# Fitting a minibinder to a bacterial nucleoside diphosphate kinase regulator

This site on the bacterial nucleoside diphosphate kinase regulator poses a mixed chemical problem. Prolines, leucines and valines offer nonpolar surface, but they lie among arginines and exposed backbone groups that need water or a polar partner. A binder has to cover the former without stranding the latter.

Target sequence: MFADHVPTLTDFDFRRLDALFDRIRRQVAPPPTLSVLERDLGRAVVVPPDQVPSTVVTMNSRAVVLDLDNQERRELTLVFPSSADIEAGRVSVLAPLGSALIGSREGSDISWRTPRGERRMRVERVVYQPEAAGRFDL

Starting binder: MTEFEKIKEKLKKLFEKLEKEYPGLTITLKKLEDGSVRITIKLGDEEMVNIVYNDEELIETNKAILNYIYYTYGFK

Co-folded model of the target and the binder:
């Protein structure tokens, strides 16, 4: 489940996510986050990479998230699935936390449901955004 | 024992460990007659199913499954 705000994406990320969705859709039973993410990104504000606010979590952005249940912080990098790596803190956009992160803003709350109940986190700070660093190829 | 069976046995032990750690999780592997492997993940009421055709795809799918499970529970 996404944050309550309309996501903002670069057109570069939108095109790559659309291609990813086409590929994942062909699985026998795709991850449940696929349909939710498709729906939410269909409502997104899409901008050129040089126009995205630096406070938006884009693909390959690094953000500090705050777990609102226990106040623990983690620095995570939002990645495409092929770059997923728990040890490196690289969260896939198709994982529930990752699908809630993409397009969200600094200071917003994100949430999703689990078998144990609802998880809630805050996007506390975008530490690195490729676009803000002049990297329009990440 | 074939290379696939060695990989499957290692993954089975990992999946059993994950199932104990994450309530509501079940992961099963089934080798199909054409040599491919069907992977079924149930997490609560949700299900994911993928078919992989070689050892590289099996390893990559395992990484994706682990990432999905780990980041479902928010680091826990």

All structures and binding outcomes here are computed rather than measured. The 76-residue binder meets the target mainly through its third strand, second helix and C-terminal tail. Each variant is compared with the baseline, the best design up to that point.

## Met48Ala + Val49Tyr + Asn67Ile + Lys76Gln

If these edits are made, the binder is predicted to bind far worse. No reliable docking emerges. In the baseline, Met48 and Val49 on the third strand cover target Pro31, Pro32, Val28 and Ala29. Asn67 on the second helix hydrogen-bonds to the backbone of target Arg90 and Ser92, which an isoleucine side chain cannot do, and the tail's Lys76 pairs with target Glu72. Any of these changes could contribute.

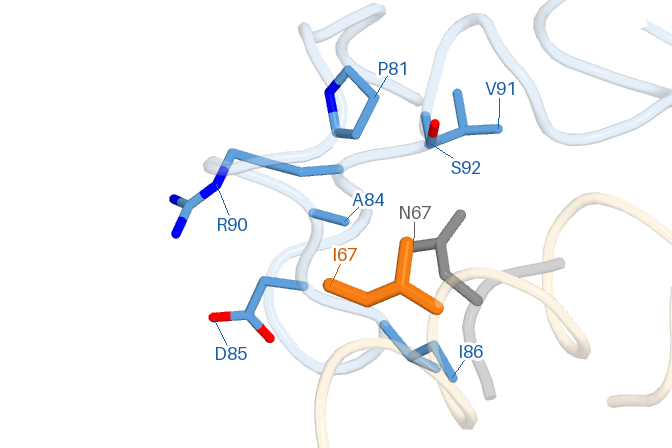
Asn67Ile laid onto the earlier pose near target Ala84, Arg90 and Ser92, with the old side chain gray, the new one orange and target residues blue. In every panel, a dashed line is a polar contact in that particular model; some don't hold up in repeat predictions, and the text doesn't count them.

## Val49Ile

Val49Ile, placed alone in the baseline, shifts predicted binding very unfavorably. Valine rests against target Val28 and Ala29 and pairs with their backbone, whereas isoleucine keeps no lasting contact. Its strand neighbors also release target Gln27 and Val28, despite new contacts from the helix and tail. The extra carbon may unseat the strand in this setting.

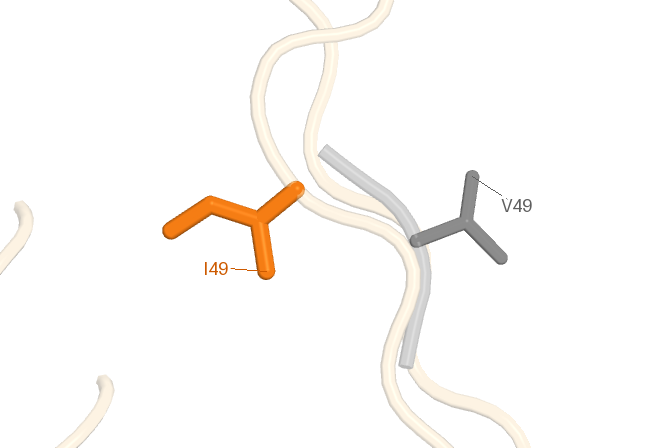
Val49Ile, with the old binder laid onto the new pose and no target residue near enough to draw.

## Asn50Tyr

Asn50Tyr is likely beneficial for binding, and becomes the baseline. Both side chains lie against target Gln27 from the third strand, but the ring offers a broader surface. Backbone hydrogen bonds form from binder Val49 to target Gln27 and from binder Glu21 to target Arg116, while some contact with target Val28 is lost. The gain may come from the ring or from this resettling.

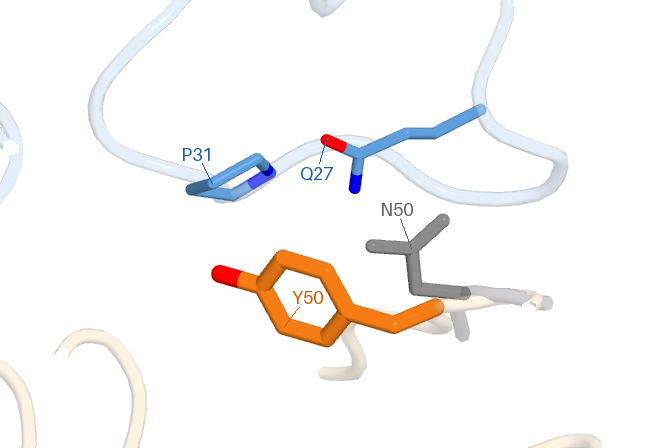
Asn50Tyr beside target Gln27 and Pro31.

## Lys76Arg

The Lys76Arg change is predicted to be neutral for binding. In the current baseline, the terminal lysine only grazes target Arg116, and arginine finds no regular partner. There seems to be little to lose here, and the edit is not kept.

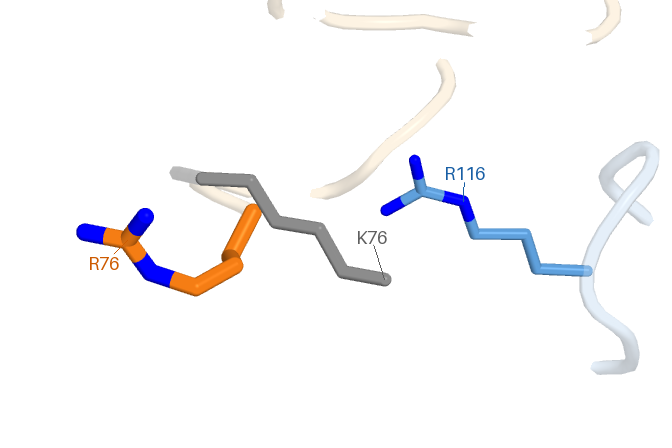
Lys76Arg near target Arg116.

## Phe75Val

The computed outcome of Phe75Val is a complex of about unchanged stability. The tail's phenylalanine reaches target Val65, Arg74, Leu76, Leu97 and Met121; valine reaches only Arg74. Binder Tyr70 also loses its hydrogen bond to that arginine. The ring stays in the baseline, but apparently contributes less than its many neighbors suggest.

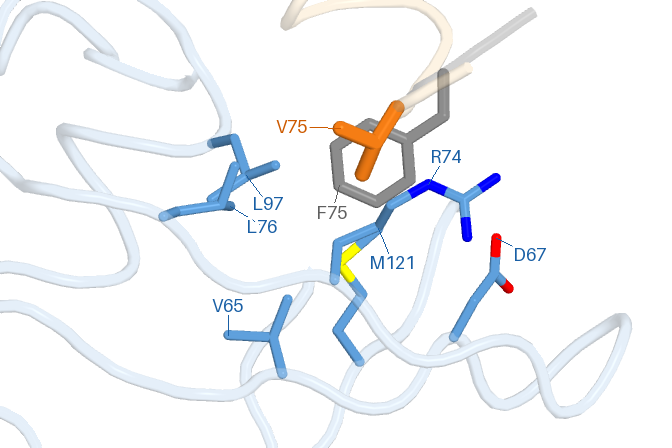
Phe75Val among target Val65, Arg74, Leu76, Leu97 and Met121.

## Asn67Ser

With Asn67Ser, predicted binding weakens sharply. Asparagine's amide bridges the backbone of target Arg90 and Ser92 while touching Ala84. The shorter serine holds only Ser92, and hydrogen bonds to target Gln27, Arg74 and Arg116 disappear elsewhere. Polarity alone seems insufficient: this helix position probably needs the amide's reach too.

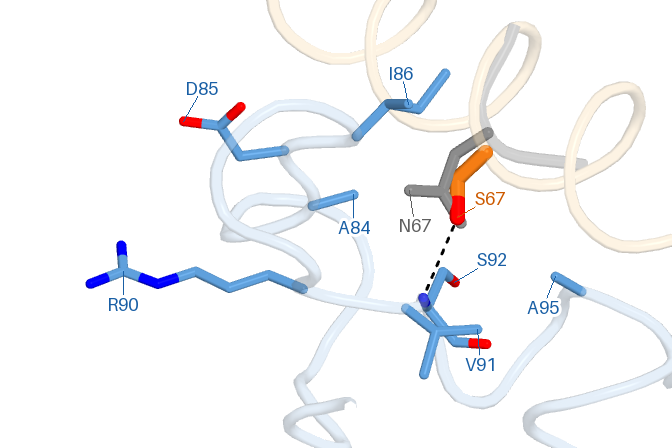
Asn67Ser near target Ala84, Arg90 and Ser92.

## Gly74Ala

If Gly74Ala is made, the binder is expected to bind better, so the edit is carried forward. This tail residue keeps its backbone hydrogen bond to target Arg119, and the new methyl group meets target Trp112. Added nonpolar contact, and perhaps a stiffer tail, appear to outweigh losing the Tyr70 bond to target Arg74 and the Phe75 contact with target Val65.

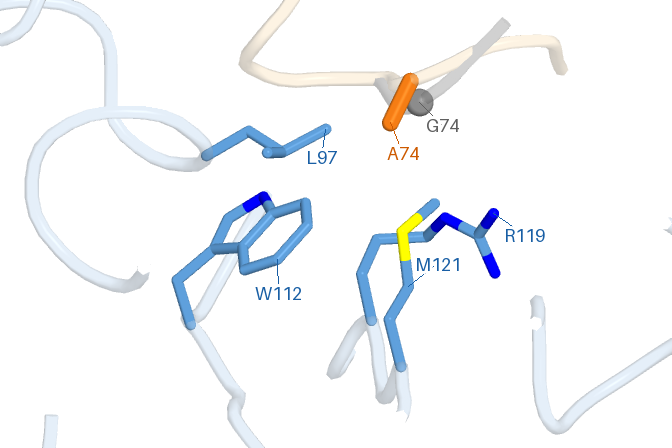
Gly74Ala beside target Trp112 and Arg119.

## Phe15Tyr + Pro23Glu + Lys30Glu + Val49Ile

These edits, placed together in the baseline, shift predicted binding favorably, and all are kept. Binder positions 15, in the first helix, and 30, in the first strand, remain off the interface. Loop position 23 still only skims target Pro115 and Arg116. Ile49 loses contact with target Val28 but retains valine's hydrogen bonds to Gln27 and Ala29.

The contacts do not explain the gain, and no single edit can take credit. Isoleucine was costly in the starting design, so its effect evidently depends on context.

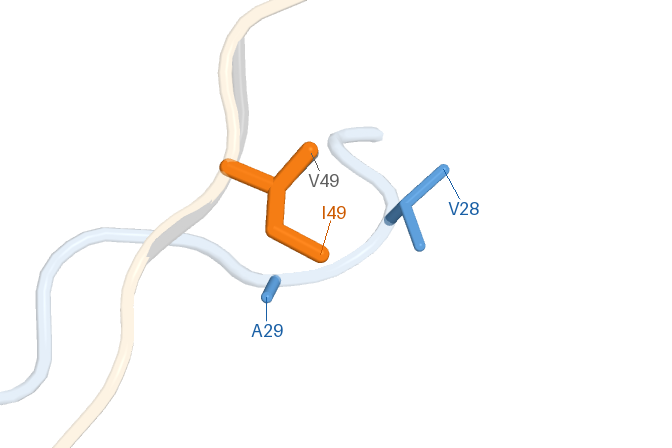
Val49Ile beside target Val28 and Ala29.

## Leu43Tyr + Tyr70Arg + Thr72Glu + Phe75Leu

This combination is likely highly detrimental to binding. The model cannot place the binder with confidence. In the baseline, Leu43 on the second strand touches target Pro115, helix residues Tyr70 and Thr72 cover target Ile86, Pro96 and Thr114, and Phe75 lies near target Leu97. Bringing charges onto largely nonpolar surface is a plausible cause, though the edits are not separated.

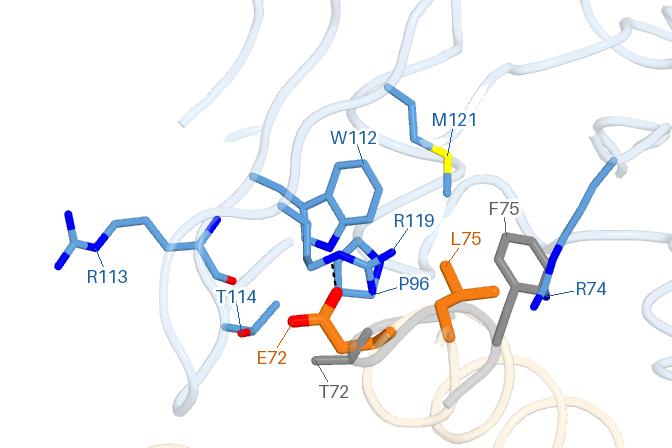
Thr72Glu and Phe75Leu near target Arg74, Pro96, Trp112 and Thr114.

## Glu23Lys

The Glu23Lys change is modelled as neutral for binding and is not kept. Either loop residue merely brushes target Pro115 and Arg116. Since reversing the charge matters so little, attraction between Glu23 and that arginine probably does not explain the earlier gain.

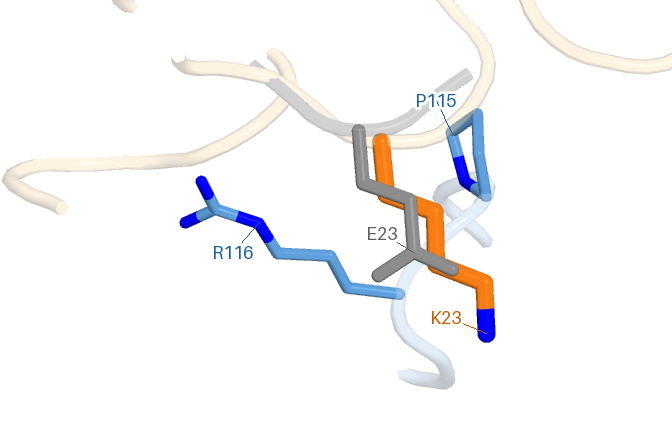
Glu23Lys near target Pro115 and Arg116.

## Tyr71Lys

The predicted outcome of Tyr71Lys is a strongly destabilized complex. No dependable binding position is found. From the second helix, tyrosine nestles among target Leu76, Val91 and Leu97 and shares a backbone hydrogen bond with Leu97. Lysine would replace a broad ring with a flexible chain whose charge is probably costly to bury there.

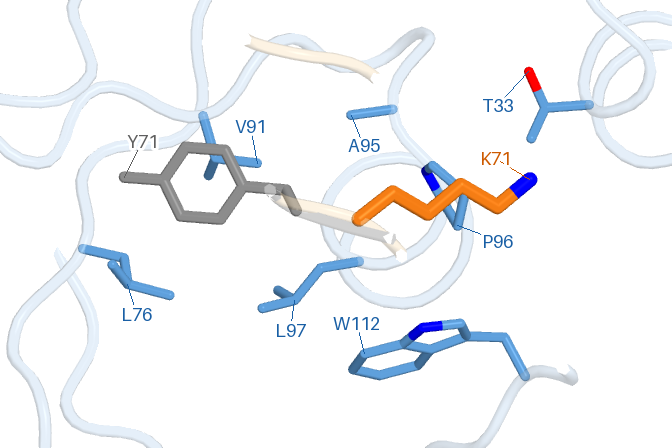
Tyr71Lys laid onto the earlier pose among target Leu76, Val91 and Leu97.

## Phe75Glu

With Phe75Glu, predicted binding holds steady. Glutamate leaves the ring's patch around target Leu76, Leu97 and Met121 and forms a salt bridge with target Arg116. Binder Ala74 adds a backbone hydrogen bond to target Arg74. The tail seems able to trade one set of partners for another, and the baseline stands.

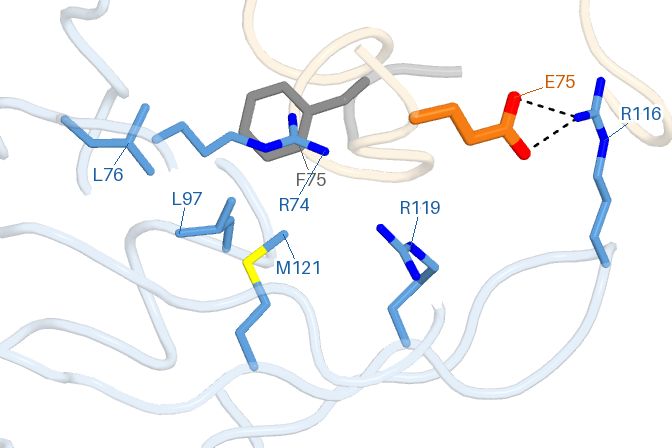
Phe75Glu near target Arg74, Leu97, Arg116 and Met121.

## Glu23Phe + Glu46Gln + Glu47Thr + Tyr71Glu

If these edits are made, binding is predicted to be much worse. Phe23 settles against target Pro115 and Arg116, and third-strand positions 46 and 47 keep their contacts around target Pro32. Glu71 gives up target Leu76 and hydrogen-bonds to the backbone of target Ser92, Leu97 and Gly98, while binder Asn67 loses its bonds to target Arg90 and Ser92. As with lysine, charge at position 71 is a likely suspect, though it is not isolated here.

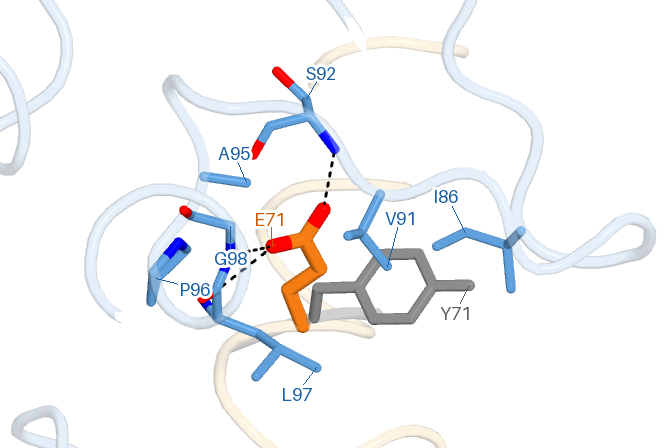
Tyr71Glu among target Val91, Ser92, Leu97 and Gly98.

## Lys76Leu

Lys76Leu, placed in the baseline, leaves predicted binding about where it was. Leucine lies against target Arg116 and Arg119, where lysine only grazes Arg116. Contacts made by a chain end, which is probably mobile, seem to be worth little, and lysine stays.

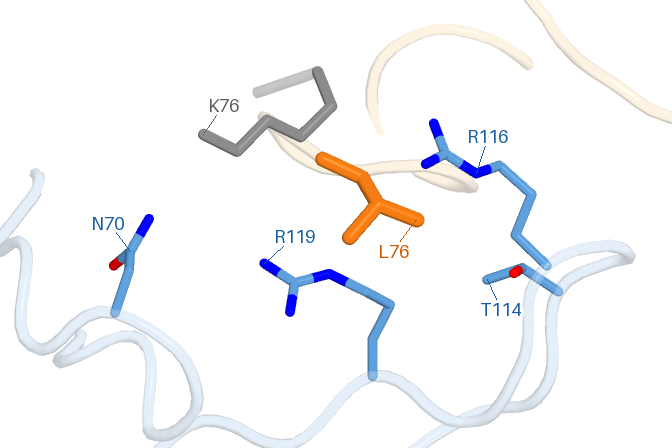
Lys76Leu beside target Arg116 and Arg119.

## Leu25Met + Val52Leu + Tyr68Phe + Ala74Gly

This set is likely very detrimental to binding. Binder strand positions 25 and 52 remain off the interface. Without its hydroxyl, helix residue 68 keeps target Ala95 and Pro96 but loses Pro31, Thr33 and Leu94. Gly74 surrenders target Trp112, undoing an earlier gain. The binder shifts, and its Glu46 and Met48 leave the target's Pro31–Pro32 patch. The hydroxyl may help set the orientation, but its share of the loss is unknown.

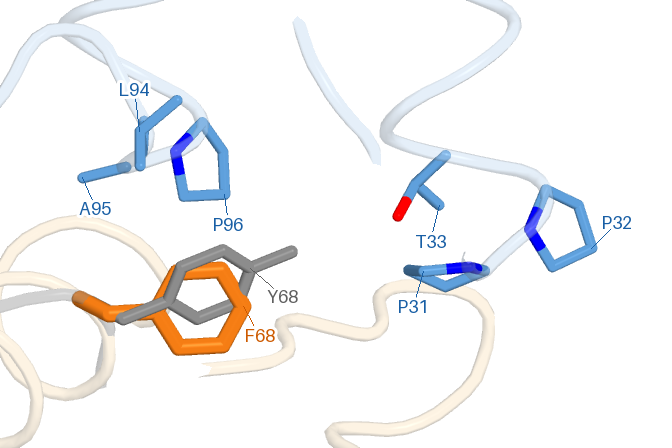
Tyr68Phe among target Pro31, Thr33, Leu94, Ala95 and Pro96.

## Glu46Lys

The Glu46Lys change is expected to be neutral for binding and is set aside. Both third-strand residues touch target Pro32. Proline offers no charge to pair with, so the contact probably relies on the carbon stem that these side chains share.

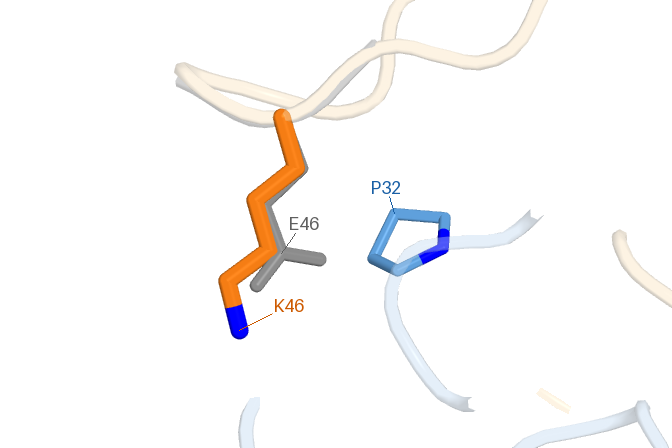
Glu46Lys beside target Pro32.

## Phe75Leu

The modelled outcome of Phe75Leu alone is an essentially unchanged complex. Leucine gives up the ring's packing and only skims target Arg74 and Arg116, while binder Lys76 gains a salt bridge with target Glu72. The edit is not kept, but it seems unlikely to have caused the earlier combination's collapse by itself.

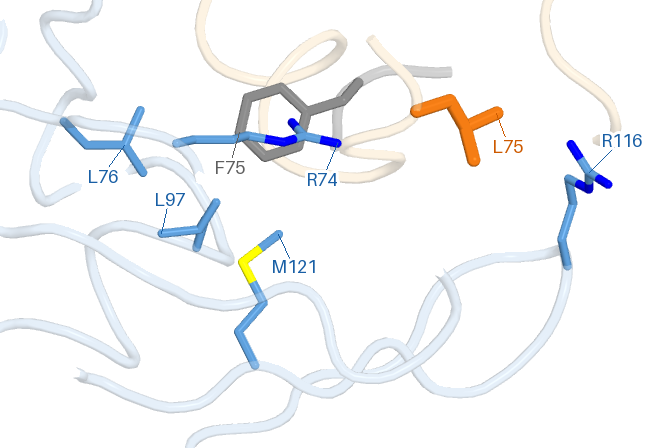
Phe75Leu near target Arg74, Leu97, Arg116 and Met121.

## Glu21Gln

With Glu21Gln, computed binding stays about level, and the baseline is retained. This first-helix residue loses its backbone hydrogen bond to target Arg116 and makes no other persistent contact. That peripheral bond appears dispensable.

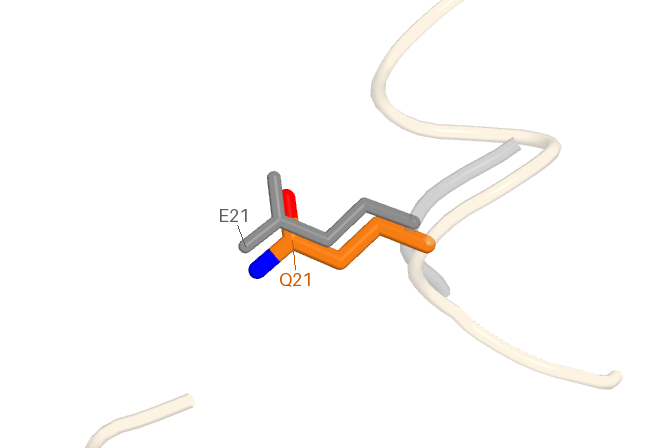
Glu21Gln, with no target residue near enough to draw.

## Gly44Asn

If Gly44Asn is made, the binder is predicted to bind about equally well. The loop glycine scarcely reaches target Pro115, whereas asparagine hydrogen-bonds with target Arg113 and lies along Arg113, Thr114 and Pro115. These bonds may simply replace bonds to water, and glycine stays.

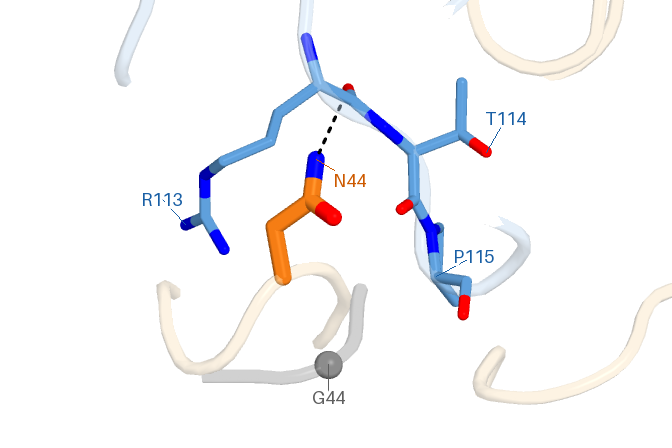
Gly44Asn beside target Arg113, Thr114 and Pro115.

## What the target wants from a binder

The best design carries Phe15Tyr + Pro23Glu + Lys30Glu + Val49Ile + Asn50Tyr + Gly74Ala and is predicted to bind far better than the start, with a confidently modelled interface.

Final binder: MTEFEKIKEKLKKLYEKLEKEYEGLTITLEKLEDGSVRITIKLGDEEMIYIVYNDEELIETNKAILNYIYYTYAFK

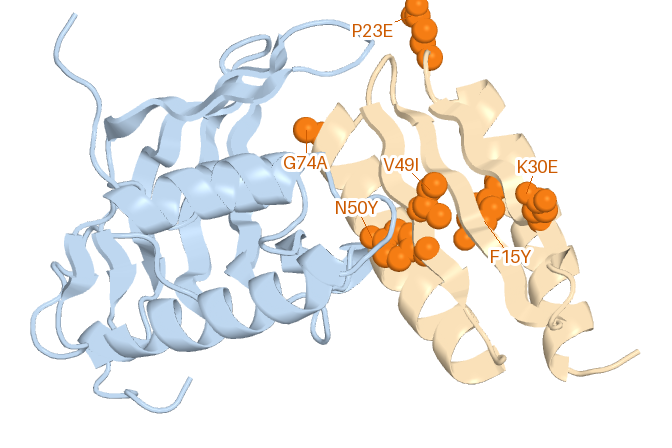
The final complex, with the target pale blue, the binder pale orange and side chains that differ from the start shown as orange spheres.

The predictions favor an interface anchored by the binder's second helix. Position 67 suits an asparagine that reaches the backbone of target Arg90 and Ser92, and position 71 suits an aromatic ring among target Leu76, Val91 and Leu97. Binder Tyr68, Tyr70 and Thr72 are sensible to keep, although they were changed only in combinations.

Around that anchor, the predictions favor a small methyl group at binder position 74 against target Trp112, and tyrosine at 50 against target Gln27. Position 49 should preserve backbone pairing with target Ala29, and whether isoleucine allows this depends on the rest of the design.

Binder positions 21, 23, 44, 46, 75 and 76 tolerate the single edits tried, and extra contacts there bring no clear predicted gain. The changes to avoid are shortening Asn67, putting charge at position 71 and pulling the third strand away from the target.